# A nanobody against a flavobacterial C40 peptidase

The target was a C40 family peptidase from Flavobacteriia, possibly a single domain of it.

Target sequence: MTNIQLFLKNILLKRIVVSFFFSTIIFFNSFTQENSLLDTLKKANNSNQVDVLITYAKKYLGTPYRSAGTTPSGFDCSGFISFVFSNFGIPLVHSSYGMAEFGETVKLADIRPGDLMFFKGRNVNSSRIGHVAMVVDVKEDGIYFIHSSSSNGVIINNFKTSKYYIARYVTTKRLDFGQKFQKK

Starting nanobody: QVQLVESGGGLVQAGGSLKVSCAASGRGVSTSILAWFRQAPGKEREFVSGIGVHGGTQYADSVKGRFTISRDNTKNTVSLQMDSLKPEDTAVYYCAAIVWVVGRRRSFESTAYWGQGTQVTVSS

Co-folded model of the target and the binder:
Amino acid sequence: MTNIQLFLKNILLKRIVVSFFFSTIIFFNSFTQENSLLDTLKKANNSNQVDVLITYAKKYLGTPYRSAGTTPSGFDCSGFISFVFSNFGIPLVHSSYGMAEFGETVKLADIRPGDLMFFKGRNVNSSRIGHVAMVVDVKEDGIYFIHSSSSNGVIINNFKTSKYYIARYVTTKRLDFGQKFQKK
Amino acid sequence: QVQLVESGGGLVQAGGSLKVSCAASGRGVSTSILAWFRQAPGKEREFVSGIGVHGGTQYADSVKGRFTISRDNTKNTVSLQMDSLKPEDTAVYYCAAIVWVVGRRRSFESTAYWGQGTQVTVSS
């Protein structure tokens, strides 16, 4: 009822400003409501978005690797990450190289759960990104990441004890989840 | 663009059950998070339950074990089965869709869409 009453008041405002550019009215109608919704969603969950992503990703441990795979019948590295994010409507591209264009660069010392780690492919002498993983935990004994590996499917590895992934490490990115009101 | 229409609200005795449903239509619905929120008189709107595109679910602590969210992507509907209802569950229940897009500087930006709400009243 309260939200309906606010919409009715905004309808009266529309009759005063009869213009085919309705974007001004849309901005006016929704600026407070959008912030409250997203804040409420975060509070009621009792965990941040990262914890939800990690919990969901772990449900697919053991899923086999499949080149170009994007479903639970088999994932490639970026197919797994994009699938996990797509459950929450977040549209990551299906490409480890393309994913590395998103977010801000994070130093190894500053890595947190939810960060994306990027690695070279098979050729360690190439600087080209060929693999992606998501950090699920950071402990004194290492950085734990989940990924679809070509040899083992979806598994969790410890970066600190993996000579293979240490040698191939390229960068880490922290995704930016900004809010922008586009009201109707 | 996105339209959401709730149904199934009503009056029920404490301990009873009720199912509310939401028909969703428009661009981006099939790739959106769908959720239920509720607002009791004099209180802030609060999250009840959400469901992802692939069926991953979330529940507020106050409803875990009593409420079940489900989604039918072929009909674009989201439903909330509410069991063991308490007077404290009395509220207007709102369906919401959260649509993410790639924004400027390769950020992810969201827009929320709301239904009109359906009243659920639980009597003692």
């Amino acid at each position: 009822m309260t939200n309906i009453q606010l919409f009715l008041k905004n309808i009266l405002l529309k009759r005063i400003v009869v213009s085919f550019f309705f974007s001004t009215i849309i901005f006016f109608n929704s600026f407070t409501q959008e912030n409250s919704l997203l804040d409420t969603l975060k509070k009621a969950n009792n965990s941040n978005q990262v914890d939800v992503l990690i919990t969901y990703a772990k449900k697919y441990l053991g899923t086999p690797y499949r080149s170009a795979g994007t479903t639970p019948s088999g994932f490639d590295c970026s197919g797994f990450i994009s699938f996990v994010f797509s459950n929450f409507g977040i549209p990551l591209v299906h490409s480890s190289y393309g994913m590395a264009e998103f977010g801000e660069t994070v130093k190894l010392a500053d890595i947190r759960p939810g960060d994306l780690m990027f690695f070279k492919g098979r050729n360690v002498n190439s600087s080209r990104i060929g693999h992606v993983a998501m950090v699920v935990d950071v402990k004194e004994d290492g950085i734990y990441f989940i990924h679809s590996s070509s040899s083992n499917g979806v598994i969790i590895n410890n970066f600190k004890t993996s000579k293979y992934y240490i040698a191939r490490y390229v960068t880490t990115k922290r995704l930016d989840f900004g809010q922008k009101f586009q009201k109707k | 663009q996105v339209q959401l229409v709730e149904s199934g609200g009503g009056l029920v005795q404490a301990g009873g059950s009720l199912k509310v449903s939401c028909a969703a239509s428009g661009r981006g619905v099939s790739t959106s998070i769908l959720a239920w929120f509720r607002q009791a008189p004099g209180k802030e709107r609060e999250f009840v339950s959400g469901i992802g595109v692939h069926g991953g679910t979330q529940y507020a602590d106050s409803v875990k074990g009593r409420f079940t969210i489900s989604r039918d992507n072929t009909k674009n509907t989201v439903s909330l089965q509410m069991d063991s209802l308490k007077p404290e569950d009395t509220a207007v229940y709102y369906c919401a869709a959260i649509v993410w897009v790639v924004g400027r500087r390769r950020s992810f930006e969201s827009t929320a869409y709301w239904g009109q709400g359906t009243q659920v009243t639980v009597s003692s």

The starting design lay across helices and loops of the target. Its framework residues Phe37 and Phe47 rested on the target's helix from Leu37 to Ala44, and CDR2 hydrogen-bonded around target Asn87. In CDR3, Trp100 and Phe108 covered a largely hydrophobic patch that included target Ile90, Phe102 and Phe177.

All structures and binding changes here came from computer prediction, not experiment. Numbering runs sequentially along each chain, without an antibody scheme. Swaps always refer to the binder, and the parent means the best design up to that point.

## Gly52 to Asn

Gly52, in CDR2, grazed target Asn87. There was reason to expect that Asn would make binding weaker. The mutant had no reliable pose, perhaps because this spot lacked room for a side chain.

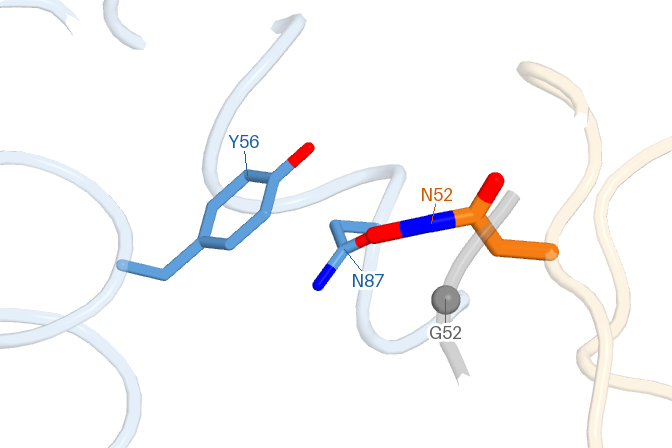
Gly52 to Asn near target Tyr56 and Asn87, with the old side chain gray, the new one orange and target residues blue. These views use one predicted model apiece and draw its polar contacts as dashes; the discussion ignores those that don't recur across predictions.

## Gly56 to Val

Gly56, also in CDR2, only brushed target Tyr56 and Asn87. Once Val was in place, the predicted interaction was strengthened, and this mutant became the parent. Val packed against both residues, probably filling space that Gly had left empty. The pose shifted, and binder His54 lost its hydrogen bond to the backbone of target Phe83.

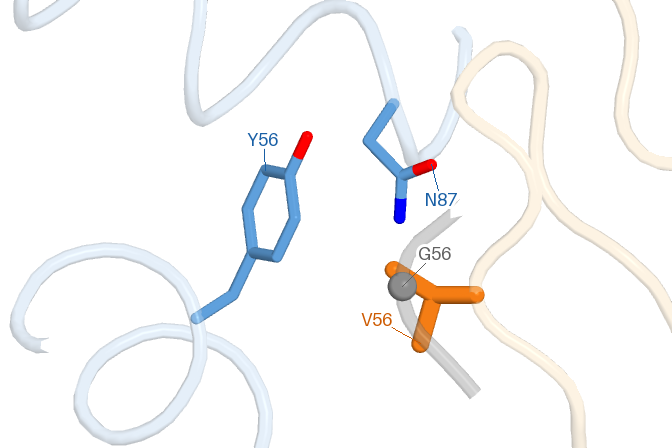
Gly56 to Val beside target Tyr56 and Asn87.

## Ile33 to Gly, Gly52 to Ser, Ser107 to Pro

Ile33, in CDR1, packed on target Phe88, Gly52 skimmed target Asn87, and CDR3's Ser107 lay against target Asp176. With these swaps, predicted binding got far worse. No dependable pose emerged. Lost hydrophobic packing, crowding at position 52 or a proline-constrained loop could each have contributed.

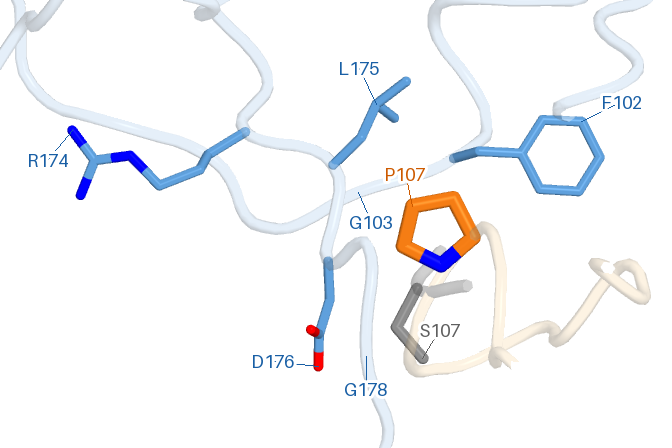
Ser107 to Pro near target Leu175, Asp176 and Gly178.

## Gly52 to Pro, His54 to Phe, Ala112 to Asp

Near Gly52, His54 hydrogen-bonded to target Tyr56, Ser86 and Asn87, while CDR3's Ala112 had no steady contact. With all three replaced, the modelled complex was far less stable. Its pose was uncertain. Phe cannot make histidine's side-chain hydrogen bonds, though Pro52 was also suspect.

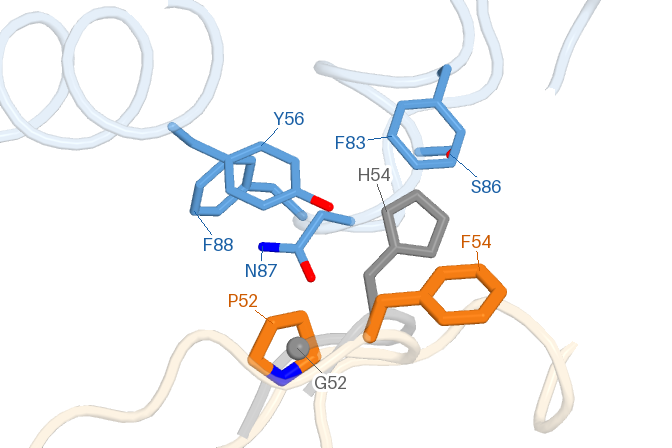
His54 to Phe and Gly52 to Pro, overlaid on the parent's pose, near target Tyr56, Ser86 and Asn87.

## Ala35 to Val, Arg106 to His, Glu109 to Leu

Ala35, in CDR1, had no steady contact. In CDR3, Arg106 packed on target Glu101 and Phe102 and hydrogen-bonded to the nearby backbone, while Glu109 formed a salt bridge with target Lys180. The mutant ended up binding better in the prediction and became the parent.

In a shifted pose, His106 kept the packing, Leu109 lay on target Gly178 and Lys180, and Val35 still had no partner. Since polar bonds were lost, the contacts did not readily explain the gain.

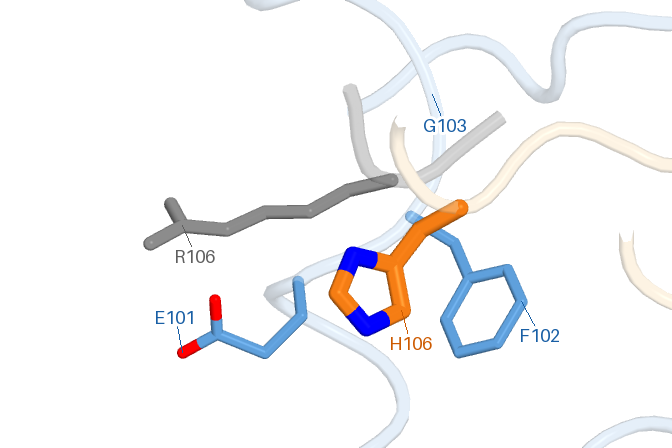
Arg106 to His beside target Glu101, Phe102 and Gly103.

## Leu34 to Tyr, Trp100 to Thr, Leu109 to Phe

Leu34, in CDR1, made no lasting contact, Trp100 covered target Gly89, Ile90 and Phe177, and Leu109 touched target Gly178 and Lys180. Upon these swaps, the complex was predicted to form far less readily. It had no trustworthy pose. Losing the broad indole ring was one plausible cause.

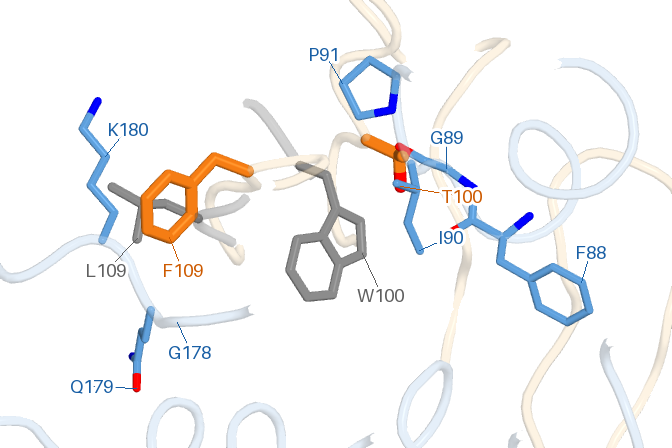
Trp100 to Thr and Leu109 to Phe, overlaid on the parent's pose, near target Gly89, Ile90 and Lys180.

## Ile33 to Leu, Val53 to Phe, Ser107 to Glu

Ile33 and Ser107 met target Phe88 and Asp176, respectively, while CDR2's Val53 held target Asn87 through packing and backbone hydrogen bonds. These swaps were expected to make binding far weaker. The model could not place the binder confidently. Phe may have crowded Asn87, or Glu repelled Asp176.

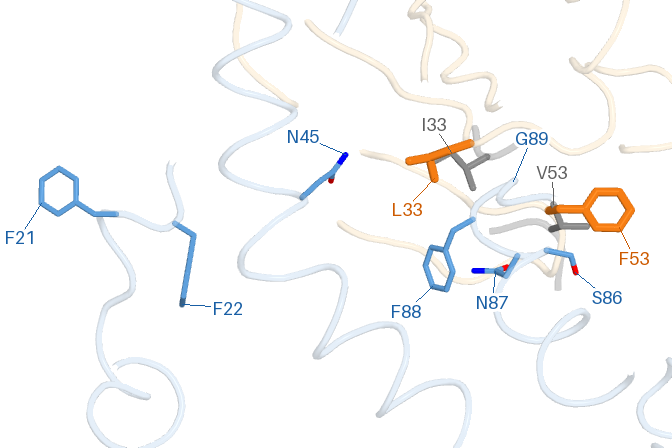
Val53 to Phe and Ile33 to Leu near target Asn87 and Phe88.

## Val53 to Tyr, Phe108 to Tyr, Ser110 to Thr

Val53 held target Asn87, Phe108 nestled among target Ile90, Pro91, Leu92, Phe102, Leu175 and Phe177, and Ser110 made backbone hydrogen bonds with target Gly178 and Lys180. Once they were swapped, the computed interaction was severely undermined. No clear pose remained. A hydroxyl may have suited Phe108's oily pocket poorly, and position 53 again carried a ring.

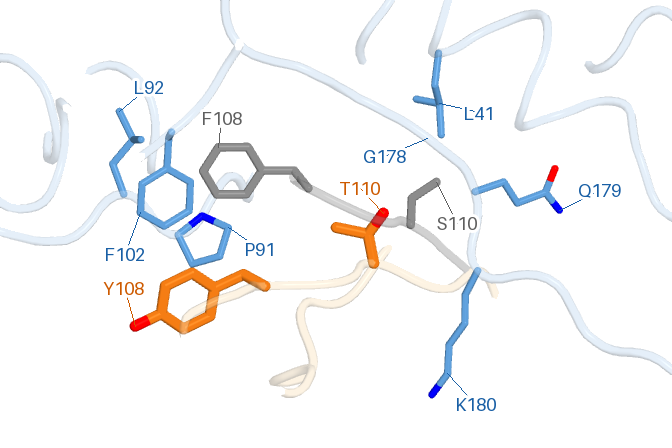
Phe108 to Tyr and Ser110 to Thr, overlaid on the parent's pose, near target Leu92, Phe102 and Gly178.

## Ile33 to Tyr, Gly50 to Met, Val53 to Leu

Ile33 and Val53 lay on target Phe88 and Asn87, respectively, and CDR2's Gly50 had no steady partner. Predicted binding stayed about where it was, and the parent was kept.

Tyr33 and Leu53 retained those partners, and Met50 grazed target Gln49. The pose shifted, gaining framework packing while CDR3 released target Asp176 and Phe177, changes that may have offset each other.

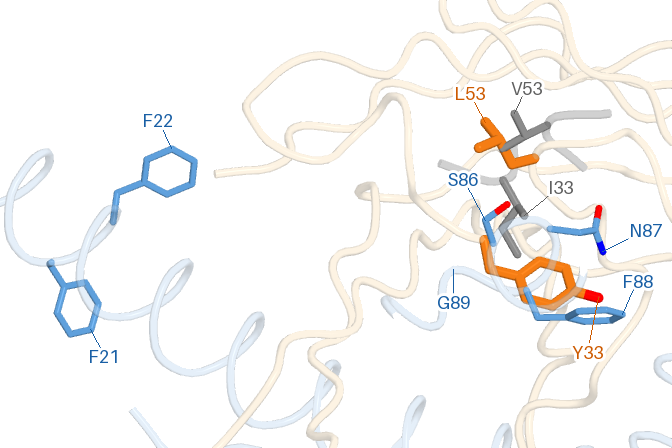
Ile33 to Tyr and Val53 to Leu near target Asn87 and Phe88.

## Ile33 to Leu, Val53 to Gln, Gly55 to Thr

Ile33 packed on target Phe88, while Val53 gripped target Asn87 and Gly55 brushed it. With these swaps, the predicted complex was much less stable. Its arrangement was uncertain. CDR2 may have lost its close fit, although Leu33 had also appeared in an earlier mutant without a firm pose.

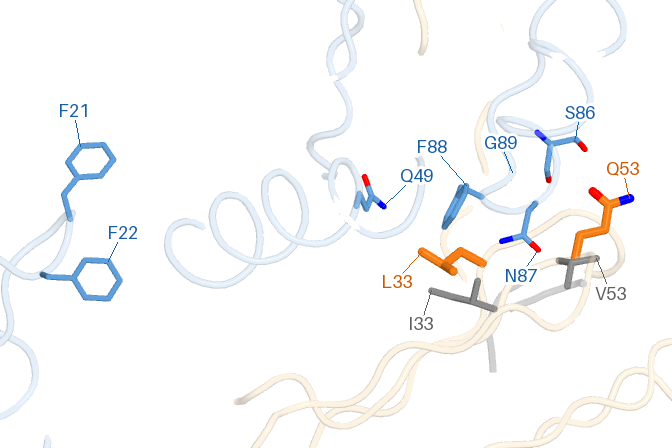
Val53 to Gln and Ile33 to Leu near target Ser86, Asn87 and Phe88.

## Ile33 to Tyr, Leu34 to Val, Val102 to Leu

Ile33 touched target Phe88, Leu34 had no steady contact, and CDR3's Val102 packed on target Phe102. This mutant ended up binding far worse in the model.

Tyr33 kept its partner, and Leu102 also reached target Pro91. CDR3 released target Asp176 and Phe177, but that had been tolerated before, so the contacts left the drop unexplained.

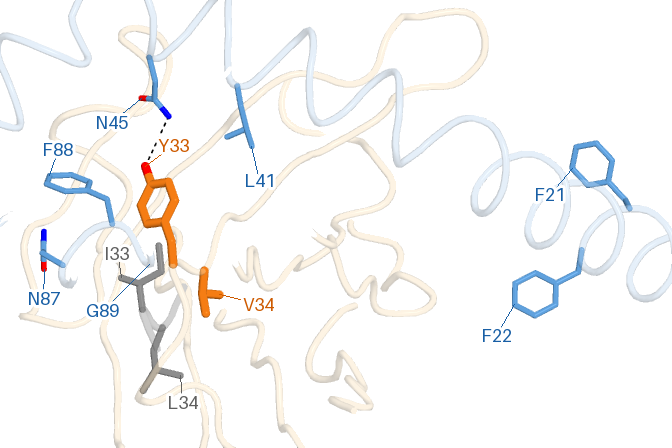
Ile33 to Tyr and Leu34 to Val near target Leu41, Asn45 and Phe88.

## Val35 to Leu, Gly50 to Gln, Leu109 to Lys

Val35 and Gly50 lacked steady contacts, while Leu109 rested on target Gly178 and Lys180. Upon these swaps, the modelled complex formed far more readily, and the mutant became the parent.

Gln50 hydrogen-bonded to target Gln49, Leu35 brushed target Leu41 and Asn45, and Lys109 had no steady contact. The pose shifted, adding framework packing while CDR3 let go of target Asp176 and Phe177. The new hydrogen bond plausibly helped, but no swap was tested alone.

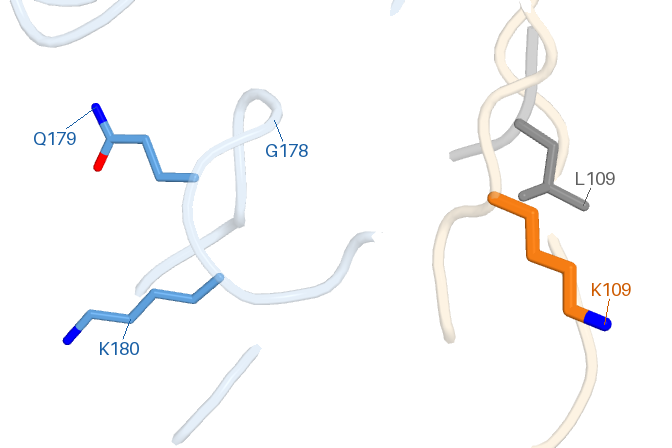
Leu109 to Lys near target Gly178, Gln179 and Lys180.

## Val56 to Asn, Gln58 to Glu, Ser110 to Ala

Val56 packed on target Tyr56 and Asn87, Gln58 hydrogen-bonded to target Gln49 and touched target Val52, and Ser110 grazed target Gln182. There was reason to expect weaker binding from this mutant.

Asn56 gained a hydrogen bond to target Lys59 but left Asn87, Glu58 lost the Gln49 bond, and Ala110 had no partner. Binder His54 also lost its bond to target Tyr56, suggesting a poorer CDR2 fit.

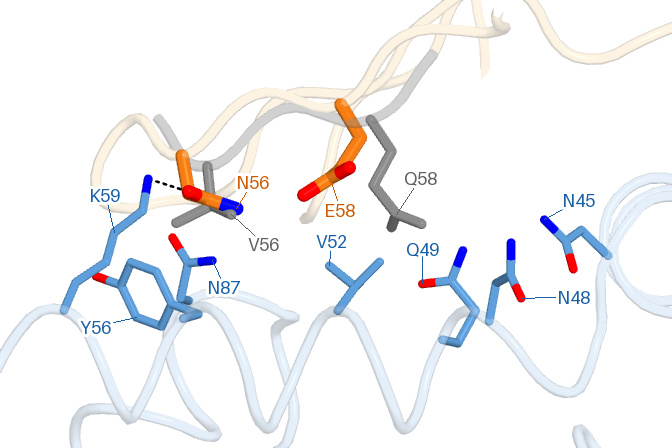
Val56 to Asn and Gln58 to Glu near target Gln49, Tyr56, Lys59 and Asn87.

## Gln50 to Gly, Val56 to Gly, His106 to Arg

Gln50 bonded to target Gln49, Val56 packed on target Tyr56 and Asn87, and His106 bonded to target Glu101. Once their starting residues were restored, the predicted interaction was badly undermined.

Arg106 formed a salt bridge with Glu101, but the glycines made little or no contact, and binder His54 left target Tyr56 as the pose shifted. The CDR2 losses probably outweighed the salt bridge.

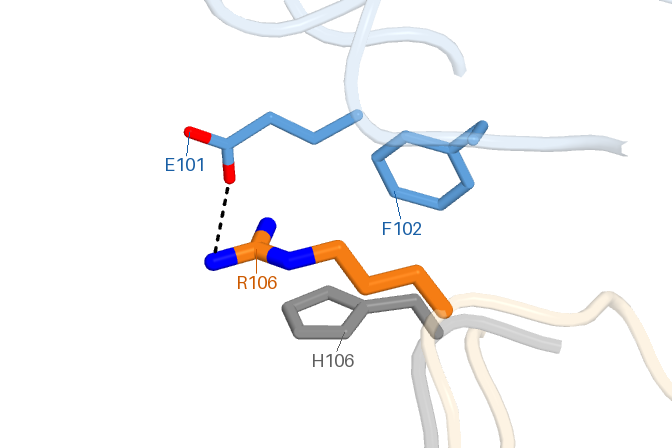
His106 to Arg beside target Glu101 and Phe102.

## Gln50 to Gly, Gly52 to Pro, Gln58 to Glu

Both glutamines hydrogen-bonded to target Gln49, and Gly52 skimmed target Asn87. With these swaps, computed binding got far worse. No convincing pose was found, as with every replacement of Gly52, and removing both glutamines may have added to the loss.

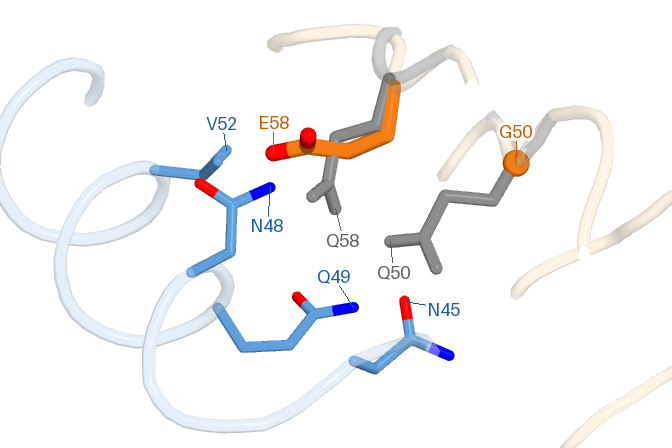
Gln58 to Glu and Gln50 to Gly, overlaid on the parent's pose, near target Gln49 and Val52.

## Gln58 to Ile, Val102 to Ile, Thr111 to Arg

Gln58 met target Gln49 and Val52, Val102 touched target Phe102, and CDR3's Thr111 had no steady contact. The predicted complex was about as stable as before, and the parent stayed.

Both isoleucines preserved the packing, and Arg111 found no partner. Gln58's hydrogen bond was gone, so it appeared dispensable here.

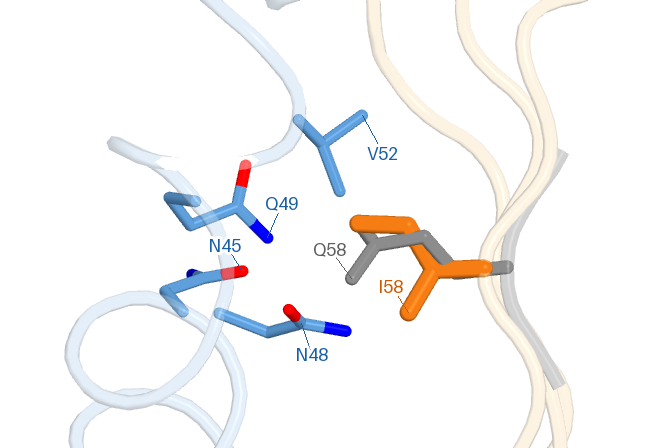
Gln58 to Ile near target Gln49 and Val52.

## Val56 to Ala, Gln58 to Glu, His106 to Arg

Val56 lay on target Tyr56 and Asn87, while Gln58 and His106 bonded to target Gln49 and Glu101, respectively. The mutant ended up with worse predicted binding.

The pose shifted, Ala56 reached only Tyr56, and Glu58 and Arg106 kept their packing without the hydrogen bonds. Binder His54 again lost its bond to target Tyr56, hinting that Val56 helped seat the loop.

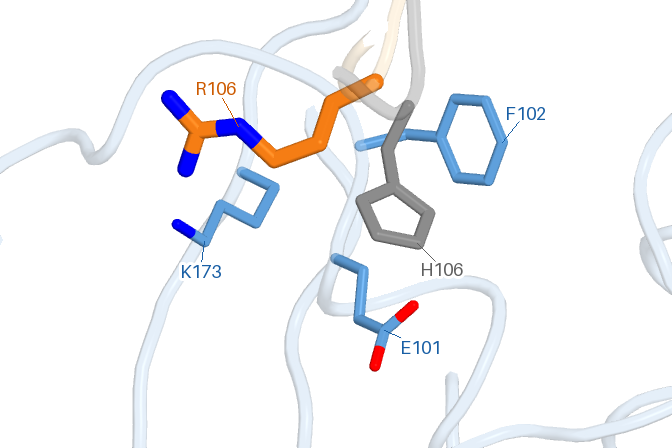
His106 to Arg near target Glu101, Phe102 and Lys173.

## What this target wants from a binder

The best design carried Leu35, Gln50, Val56, His106 and Lys109. It had a confidently modelled interface and was predicted to bind far better than the start.

Final nanobody: QVQLVESGGGLVQAGGSLKVSCAASGRGVSTSILLWFRQAPGKEREFVSQIGVHGVTQYADSVKGRFTISRDNTKNTVSLQMDSLKPEDTAVYYCAAIVWVVGRRHSFKSTAYWGQGTQVTVSS

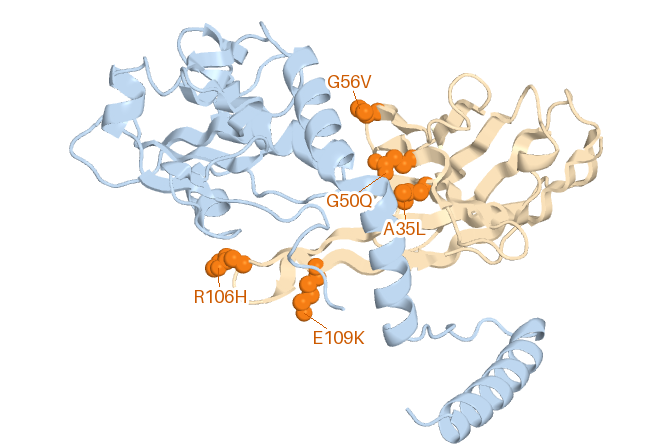
The final complex, with the target pale blue, the binder pale orange and side chains that differ from the start as orange spheres.

The predictions favored a snug CDR2, with Gln50 bonding to target Gln49, an aliphatic residue at 53 against target Asn87, and His54 bonding to target Tyr56 and Ser86. Val56, packed on target Tyr56 and Asn87, was the only gain traced to a single swap.

Elsewhere, the favored design set Ile33 on target Phe88, the large rings of Trp100 and Phe108 on the hydrophobic patch around target Ile90, and His106 on target Glu101 and Phe102. Framework Phe37, Phe47 and Trp114 covered the target's Leu37 to Ala44 helix, and binder Glu44 paired with target Lys43.

The predictions argued against replacing Gly52. More tentatively, since these swaps came only in combinations, they disfavored aromatic or polar residues at 53, smaller or polar ones at 56, Glu at 58, and changes to His54, Trp100 or Phe108.